A minibinder against a riboflavin kinase

The starting design is a helical minibinder of 66 residues, which rests its second and third helices against a helical stretch and neighbouring loops of the target, a riboflavin kinase from the Methanobacteriaceae.

The target sequence: MEIKGKVISGTHKGTYFMSLDVYQDEFREKLKFKPYPGTLNLEISEECAREISKMQDKMGVIEGTDNYGDVKFLPAKLSEVVDGAILFPVRTQHAPEILEFVAQENLRSKLKLNDGDEVILEIN

The starting binder: SREELEKLIRVLRKLARRDKNLAKALKILEEMKEEGASDKILISFIEYAFEMFVGSREEIEELLNQ

Predicted starting complex, target first:
């Protein structure tokens, strides 16, 4: 499935979330890479958000430790170049039209992305 | 509200003295303030940080009720 997204500014929540030590071992084990401590925030259509919501049974789980909640994820490829994952923190709710994508590298720097740029996410 | 934000910041500063993850949250909060983030946005961020950190939930509630 391919999803068109527009790069938007984050609210710093992804940066904080990705900095938490409690998830780092699970990130490496479940994602198969150590994520860059930050998320790329993507605005998508309501239709795309609805299609993603139907993929609950395909999501992986990054388990939290004693004091932190689980995070669901979908492996994805950004712009046919960068493998990564879409993250869905279970305890917090985000607008379903805003996705947080993580990869091993800083995506804004690697792909020279700015707010308003369009990108394609591929979910298998 | 501004009063809610000030309470949340006070609690965050207290907990950040002994929790390295909440210390990271405090640093990010200060950057958001320098960027001109609204009180509503700052409140939302602090609440997010507290929701991810459940180990002192009772203490957070007690401090907020002072």
């Amino acid at each position: 499935m391919e999803i068109k997204g527009k790069v938007i500014s984050g609210t710093h929540k992804g940066t904080y979330f990705m900095s938490l030590d409690v998830y780092q071992d699970e990130f490496r084990e479940k994602l198969k890479f150590k994520p860059y401590p930050g998320t790329l925030n993507l605005e998508i259509s309501e239709e795309c958000a609805r299609e993603i919501s139907k993929m609950q049974d395909k999501m992986g789980v990054i388990e939290g430790t004693d004091n932190y909640g689980d995070v669901k994820f979908l492996p994805a490829k950004l712009s046919e170049v960068v493998d990564g994952a879409i993250l869905f923190p279970v305890r917090t709710q985000h607008a379903p039209e805003i996705l947080e994508f993580v990869a091993q590298e800083n995506l804004r720097s690697k792909l020279k992305l700015n707010d308003g740029d369009e990108v394609i996410l591929e979910i298998n | 509200s501004r009063e809610e934000l000030e309470k949340l910041i006070r609690v965050l500063r207290k907990l950040a003295r002994r929790d390295k993850n909440l210390a990271k949250a405090l640093k990010i909060l200060e950057e958001m303030k320098e960027e001109g983030a609204s009180d509503k946005i700052l409140i939302s961020f602090i609440e997010y940080a507290f929701e991810m950190f459940v180990g002192s939930r009772e203490e957070i509630e007690e401090l907020l009720n002072q």

The binder's second helix runs past the target's His12, Tyr16, Leu20 and Asp21, while its third helix lays mostly hydrophobic side chains against Lys13, Tyr16, Phe17 and Tyr68. Every structure here is computed, and so is every verdict on whether a mutation strengthens binding, weakens it or leaves it alone; nothing is measured. Mutations are always in the binder, and each variant is built on the running best and compared with it.

We begin with isoleucine in place of Ala25, a second-helix residue that sits against the target's Tyr16. The variant ranks worse, and the model cannot place it on the target with confidence. A branched side chain probably needs more room than the tyrosine ring leaves.

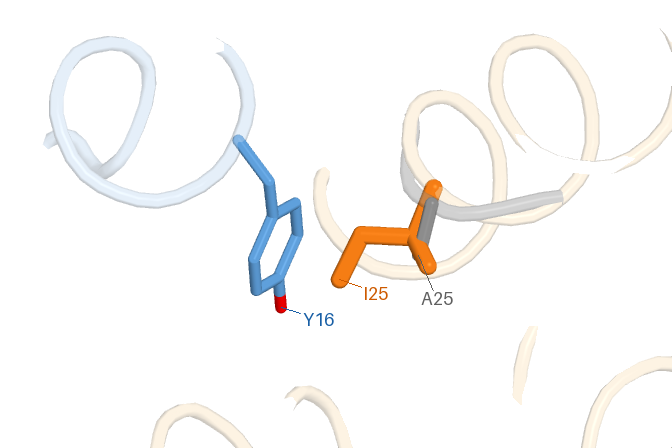
Isoleucine in place of Ala25, overlaid on the earlier pose beside the target's Tyr16, with the old side chain gray, the new one orange and target residues blue. These views use one predicted model apiece and draw its polar contacts as dashes; the text follows the consensus of the predictions, so the two can differ.

Next comes phenylalanine in place of that same Ala25, together with leucine in place of Glu35, which hydrogen-bonds to the target's His12. The pair is expected to hurt. Again no reliable pose emerges, and either crowding at Tyr16 or the lost hydrogen bond could be responsible.

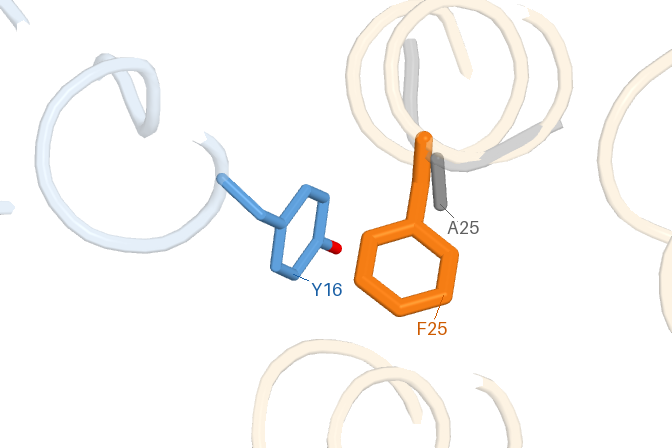
Phenylalanine in place of Ala25, overlaid on the earlier pose near the target's Tyr16.

Also on the second helix, Met32 lies against the target's His12. With alanine in place of Met32, the binder is less likely to bind, by the model. Its position on the target becomes uncertain, perhaps because a methyl group cannot reach far enough to cover the histidine.

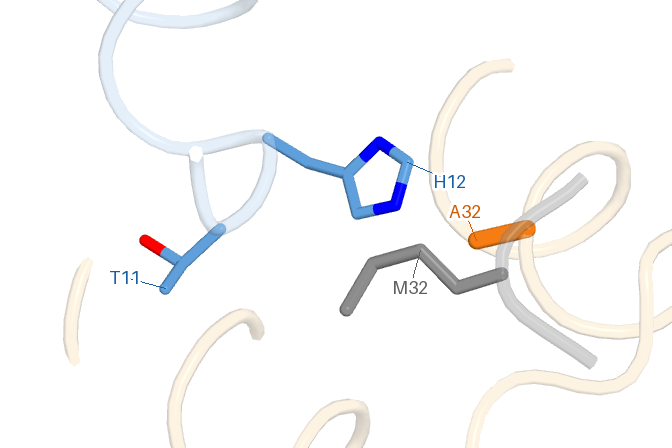
Alanine in place of Met32, with the target's Thr11 and His12.

Tyrosine in place of Met32 offers His12 an aromatic ring instead of a flexible chain. This ranks worse, with no dependable docking. Since both a smaller and a bulkier residue fall short, the site seems to suit methionine's particular length and pliability.

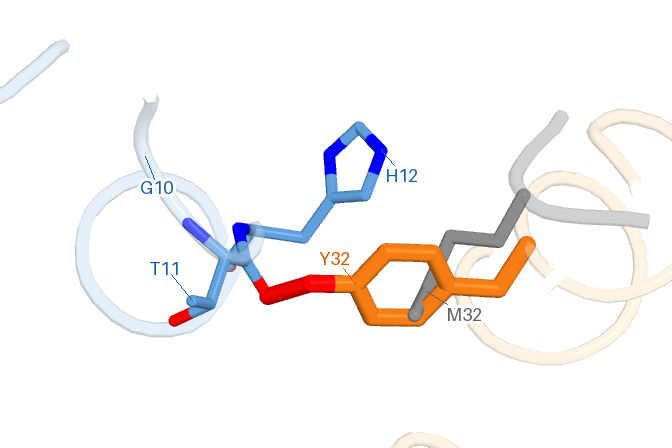
Tyrosine in place of Met32, with the target's Gly10, Thr11 and His12.

On the third helix we try leucine in place of Met52, which touches the target's Phe17, Tyr23 and Tyr68. The variant ranks better and becomes the running best. Leucine contacts the target's Tyr16, Phe17, Tyr68 and Pro89, and its backbone hydrogen-bonds to that of Gly69. Nearby, the binder's Phe53 and Gly55 gain contacts with the target's Asn67, so the more compact side chain may let this end of the helix settle against the loop.

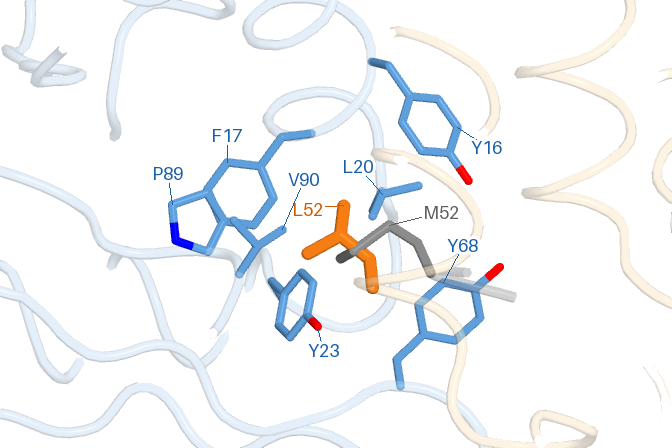
Leucine in place of Met52, among target residues including Tyr16, Phe17, Tyr23, Tyr68 and Pro89.

Now take serine in place of Glu35, which in the running best only grazes the target's His12. The mutation is expected to hurt. Serine makes no lasting contact with the target, and the binder's Phe53 loses its hold on Asn67. Glutamate's reach or charge may matter more than its light touch suggests.

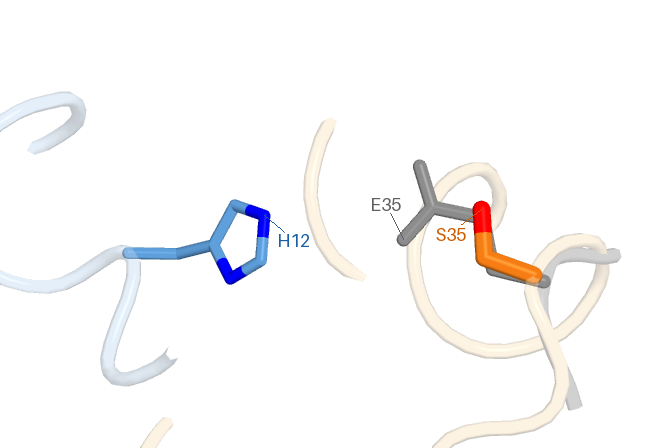
Serine in place of Glu35, near the target's His12.

The next variant has aspartate in place of Asn21 and glutamate in place of Ile28. The asparagine touches the target's Leu20 and Tyr68 and makes a backbone hydrogen bond with Tyr16, while the isoleucine lies against His12 and Tyr16. By the model, this design is more likely to bind, and both mutations are carried forward.

The new aspartate keeps the old contacts and adds hydrogen bonds to the backbone of the target's Asp21 and Val22, while Glu28 hydrogen-bonds to His12 and touches Thr15. A carboxylate is a good acceptor for exposed backbone amides at the start of a helix, which may outweigh the like charge of the target's Asp21 close by. Neither mutation can be credited alone.

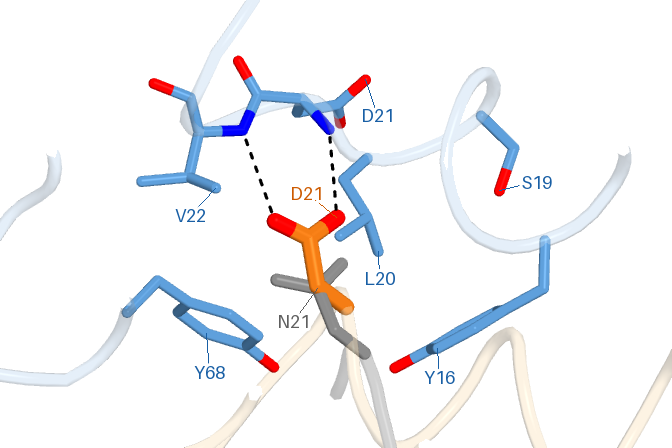
Aspartate in place of Asn21, with the target's Tyr16, Ser19, Leu20, Asp21, Val22 and Tyr68.

At the end of the third helix, we put glycine in place of Phe53, whose ring rests on the target's Asn67 and Tyr68. The variant ranks better, so glycine stays. It only brushes the target's Asn67, Tyr68 and Arg91, and the binder's Asp21 and Glu51 lose contacts with Tyr68 and Thr92 respectively. Contacts do not explain the gain; possibly glycine lets the backbone turn more easily beside the target's loop.

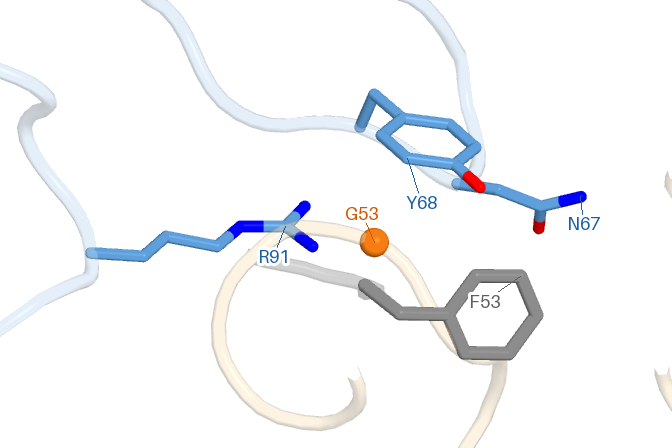
Glycine in place of Phe53, near the target's Asn67, Tyr68 and Arg91.

Consider tryptophan in place of Ala37, a loop residue with no regular target contact, along with phenylalanine in place of Tyr48, which nestles among the target's Lys13, Tyr16, Phe17 and Thr92. This ranks far worse. Tryptophan reaches the target's Thr11 and phenylalanine keeps the tyrosine's partners, so the contacts offer no clear reason.

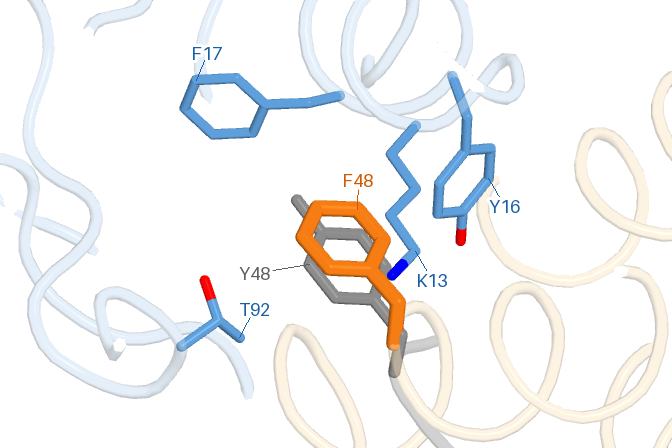
Phenylalanine in place of Tyr48, with the target's Lys13, Tyr16, Phe17 and Thr92.

Phenylalanine in place of Tyr48 is then tried alone, removing just a hydroxyl from that same site. The binder is much less likely to bind, by the model. The ring slips away from the target's Phe17, and the binder's Asp19 loses its hydrogen bond to Tyr68. The hydroxyl has no identified bonding partner on the target, yet it appears important, and its loss could account for the previous result too.

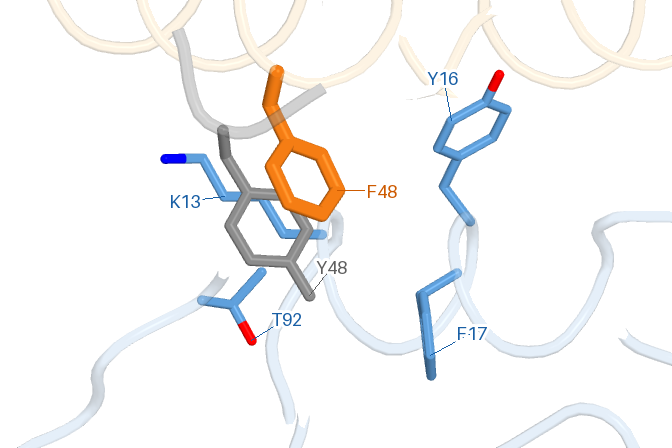
Phenylalanine in place of Tyr48 as a single mutation, with the target's Lys13, Tyr16, Phe17 and Thr92.

In the loop after the third helix, we try methionine in place of Ser56, which has no consistent contact with the target. This is expected to hurt. Methionine does reach the target's Asn67, and neighbouring residues gain contacts, but the binder's Arg57 comes near the like-charged Arg91 of the target, and Leu52 parts from Phe17. Those costs may outweigh the additions.

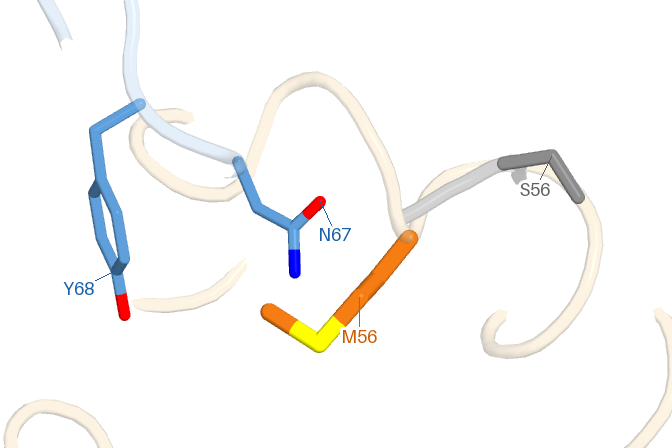
Methionine in place of Ser56, beside the target's Asn67 and Tyr68.

Glycine in place of Ala25, the residue against the target's Tyr16, now joins tryptophan in place of Ala37, out in its loop. The combination ranks far worse and yields no trustworthy pose. Glycine removes the methyl contact and tends to loosen a helix, though the tryptophan may share the blame.

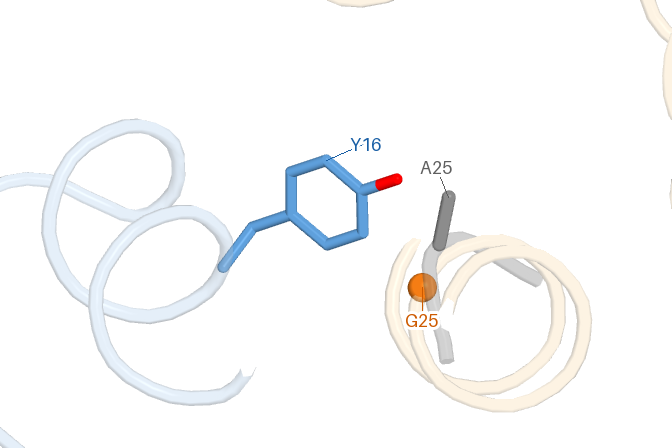
Glycine in place of Ala25, overlaid on the earlier pose at the target's Tyr16.

The third helix also presents an alanine to the target's Tyr16, and we try valine in place of Ala49. The mutation is expected to hurt badly. The model no longer settles on a bound arrangement, which suggests that the gap is too tight for even a small branched side chain.

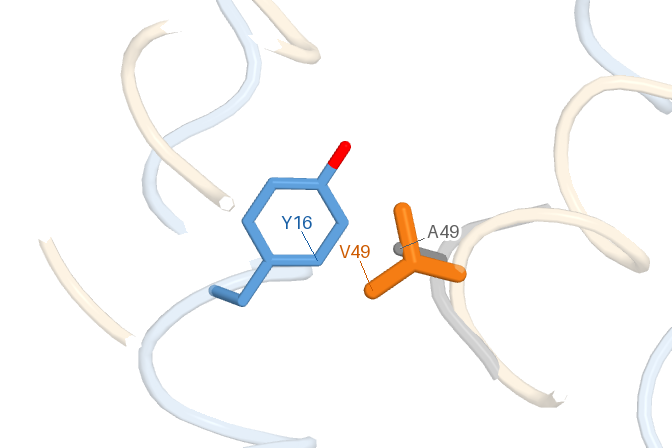
Valine in place of Ala49, overlaid on the earlier pose at the target's Tyr16.

Next we have methionine in place of Glu4, on the first helix and clear of the target, and methionine in place of Leu22, which skims the target's Tyr16 and Tyr68. The design ranks better, and both join the running best. Their contacts are essentially unchanged, so any benefit may lie within the binder's own fold, and we cannot say which mutation supplies it.

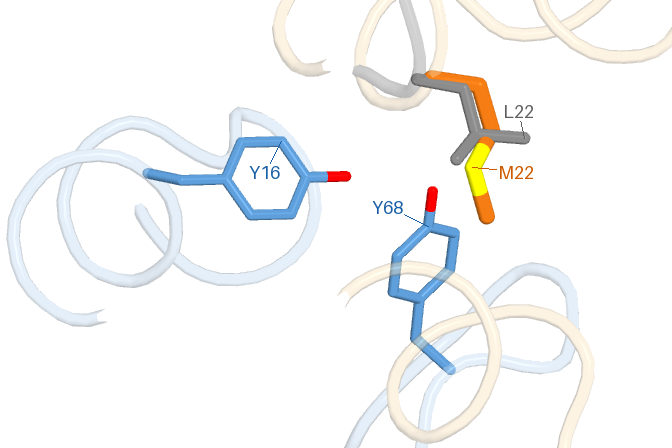
Methionine in place of Leu22, near the target's Tyr16 and Tyr68.

Another pairing is isoleucine in place of Met32, on the target's His12, with valine in place of Leu52, which now touches Tyr16, Tyr68 and Thr92 and makes backbone hydrogen bonds with Gly69 and Arg91. By the model, this variant is far less likely to bind, and its placement is unresolved. Both new side chains branch close to the backbone, which suits helices poorly and shortens their reach; either could be the cause.

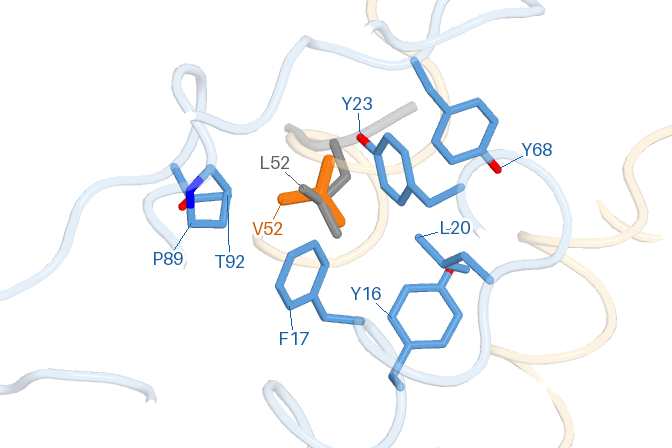
Valine in place of Leu52, overlaid on the earlier pose among target residues including Tyr16, Phe17, Tyr68 and Thr92.

Then comes glutamine in place of Met22, at the fringe of the target's Tyr16 and Tyr68, with leucine in place of Lys24. The lysine touches the target's Tyr16, hydrogen-bonds to the backbone of Ser19 and forms a salt bridge with Asp21. The variant ranks far worse.

Leucine lies against the target's Tyr16, Ser19 and Leu20 but can make neither polar interaction, and the binder's Asp19 and Asp21 lose hydrogen bonds as well. A new salt bridge from the binder's Lys20 to the target's Asp21 apparently does not compensate. Glutamine, just brushing Tyr68, may also unsettle the fold.

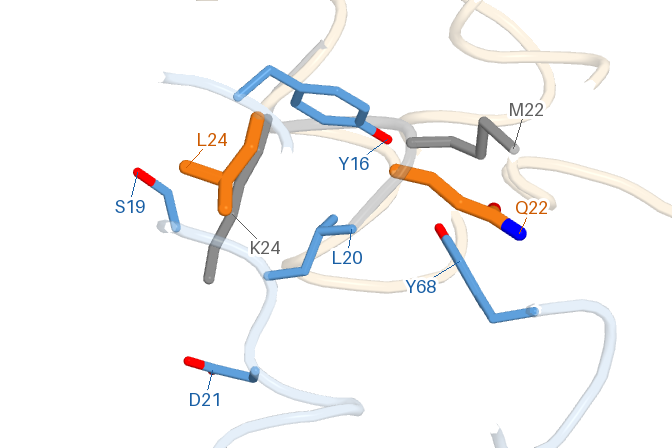
Leucine in place of Lys24 and glutamine in place of Met22, with the target's Tyr16, Ser19, Leu20, Asp21 and Tyr68.

We turn to isoleucine in place of the binder's Asp21, which bonds to the target's backbone at Asp21 and Val22, combined with phenylalanine in place of Ala25, against Tyr16. Together they are expected to hurt greatly, and no convincing complex forms in the model. Lost hydrogen bonds and a crowded tyrosine are both plausible causes.

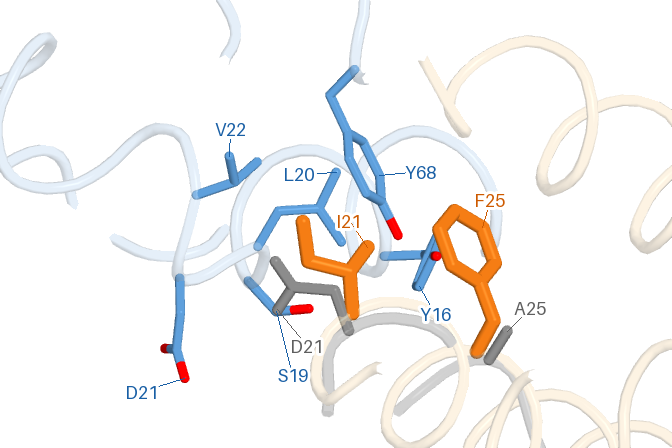
Isoleucine in place of Asp21 and phenylalanine in place of Ala25, overlaid on the earlier pose near the target's Tyr16, Leu20, Asp21 and Val22.

Proline in place of Ala25 presents a small ring to the target's Tyr16. It ranks far worse. The contact survives, but proline lacks the amide hydrogen that a helix relies on, so the trouble probably lies in the binder's backbone.

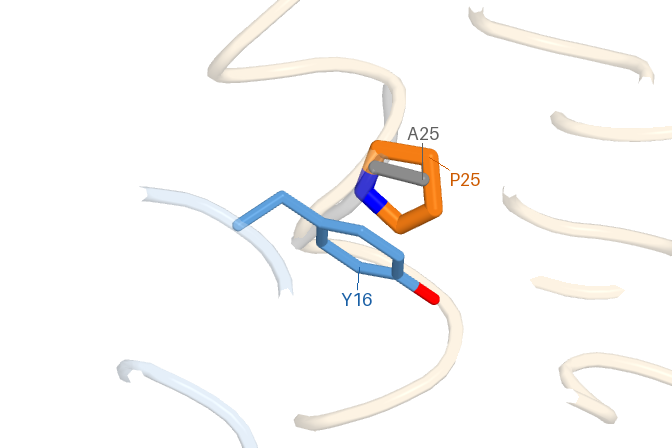
Proline in place of Ala25, against the target's Tyr16.

Now we restore isoleucine in place of Glu28, which hydrogen-bonds to the target's His12, and add asparagine in place of Gly53, which lightly touches the loops around Tyr68 and Arg91. The result is much less likely to bind, by the model. Isoleucine contacts the target's His12 and Tyr16 without that hydrogen bond. Asparagine bonds to Tyr68 and its neighbours gain backbone bonds to Asn67, but the binder's Leu52 loses those with Gly69 and Arg91. Either trade could be the costly one.

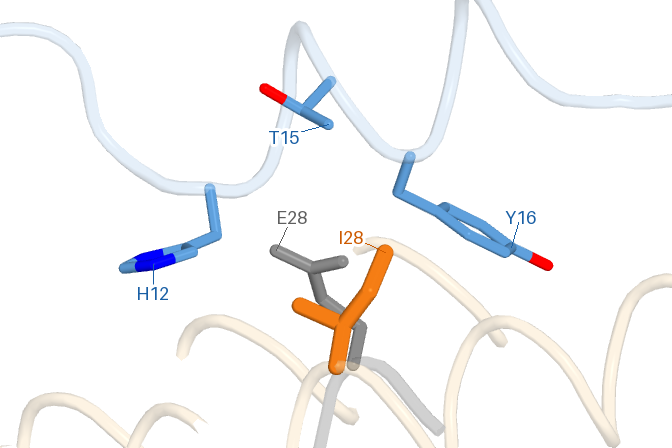
Isoleucine in place of Glu28, with the target's His12, Thr15 and Tyr16.

The overall best design therefore carries Met4, Asp21, Met22, Glu28, Leu52 and Gly53. It ranks far better than the start, and its interface is predicted with confidence.

Its sequence: SREMLEKLIRVLRKLARRDKDMAKALKELEEMKEEGASDKILISFIEYAFELGVGSREEIEELLNQ

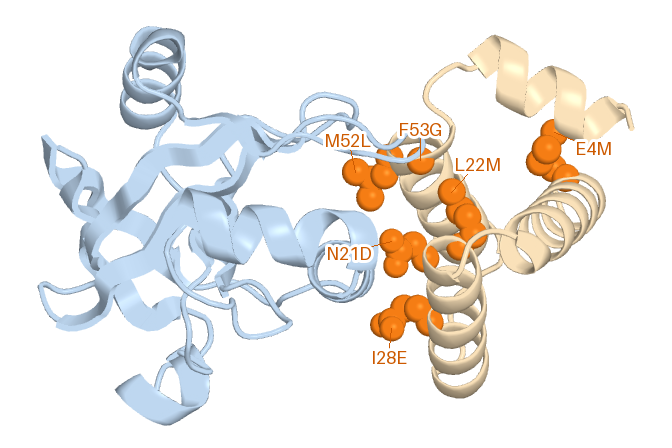
The final complex, with the target pale blue, the binder pale orange and the side chains that differ from the start as orange spheres.

So what does this target want? The predictions favor a close fit around its Tyr16, with alanine at binder positions 25 and 49, alongside Phe45 and a Tyr48 that keeps its hydroxyl. At the target's His12 they favor a flexible Met32 flanked by glutamates at 35 and 28. Around the target's Ser19 to Val22 they favor polar partners, a lysine at binder position 24 and an aspartate at 21, although positions 21, 24 and 28 were only ever changed in pairs. Beside the target's Tyr68 loop, they favor leucine at 52, its backbone bonded to the target, followed by glycine.

The model argues against bulk or branching next to the target's Tyr16, proline within the second helix, and exchanging hydrogen-bonding side chains for hydrophobic ones. It also gives no guarantee that an added contact will help, especially one that brings like charges together or displaces a contact already there.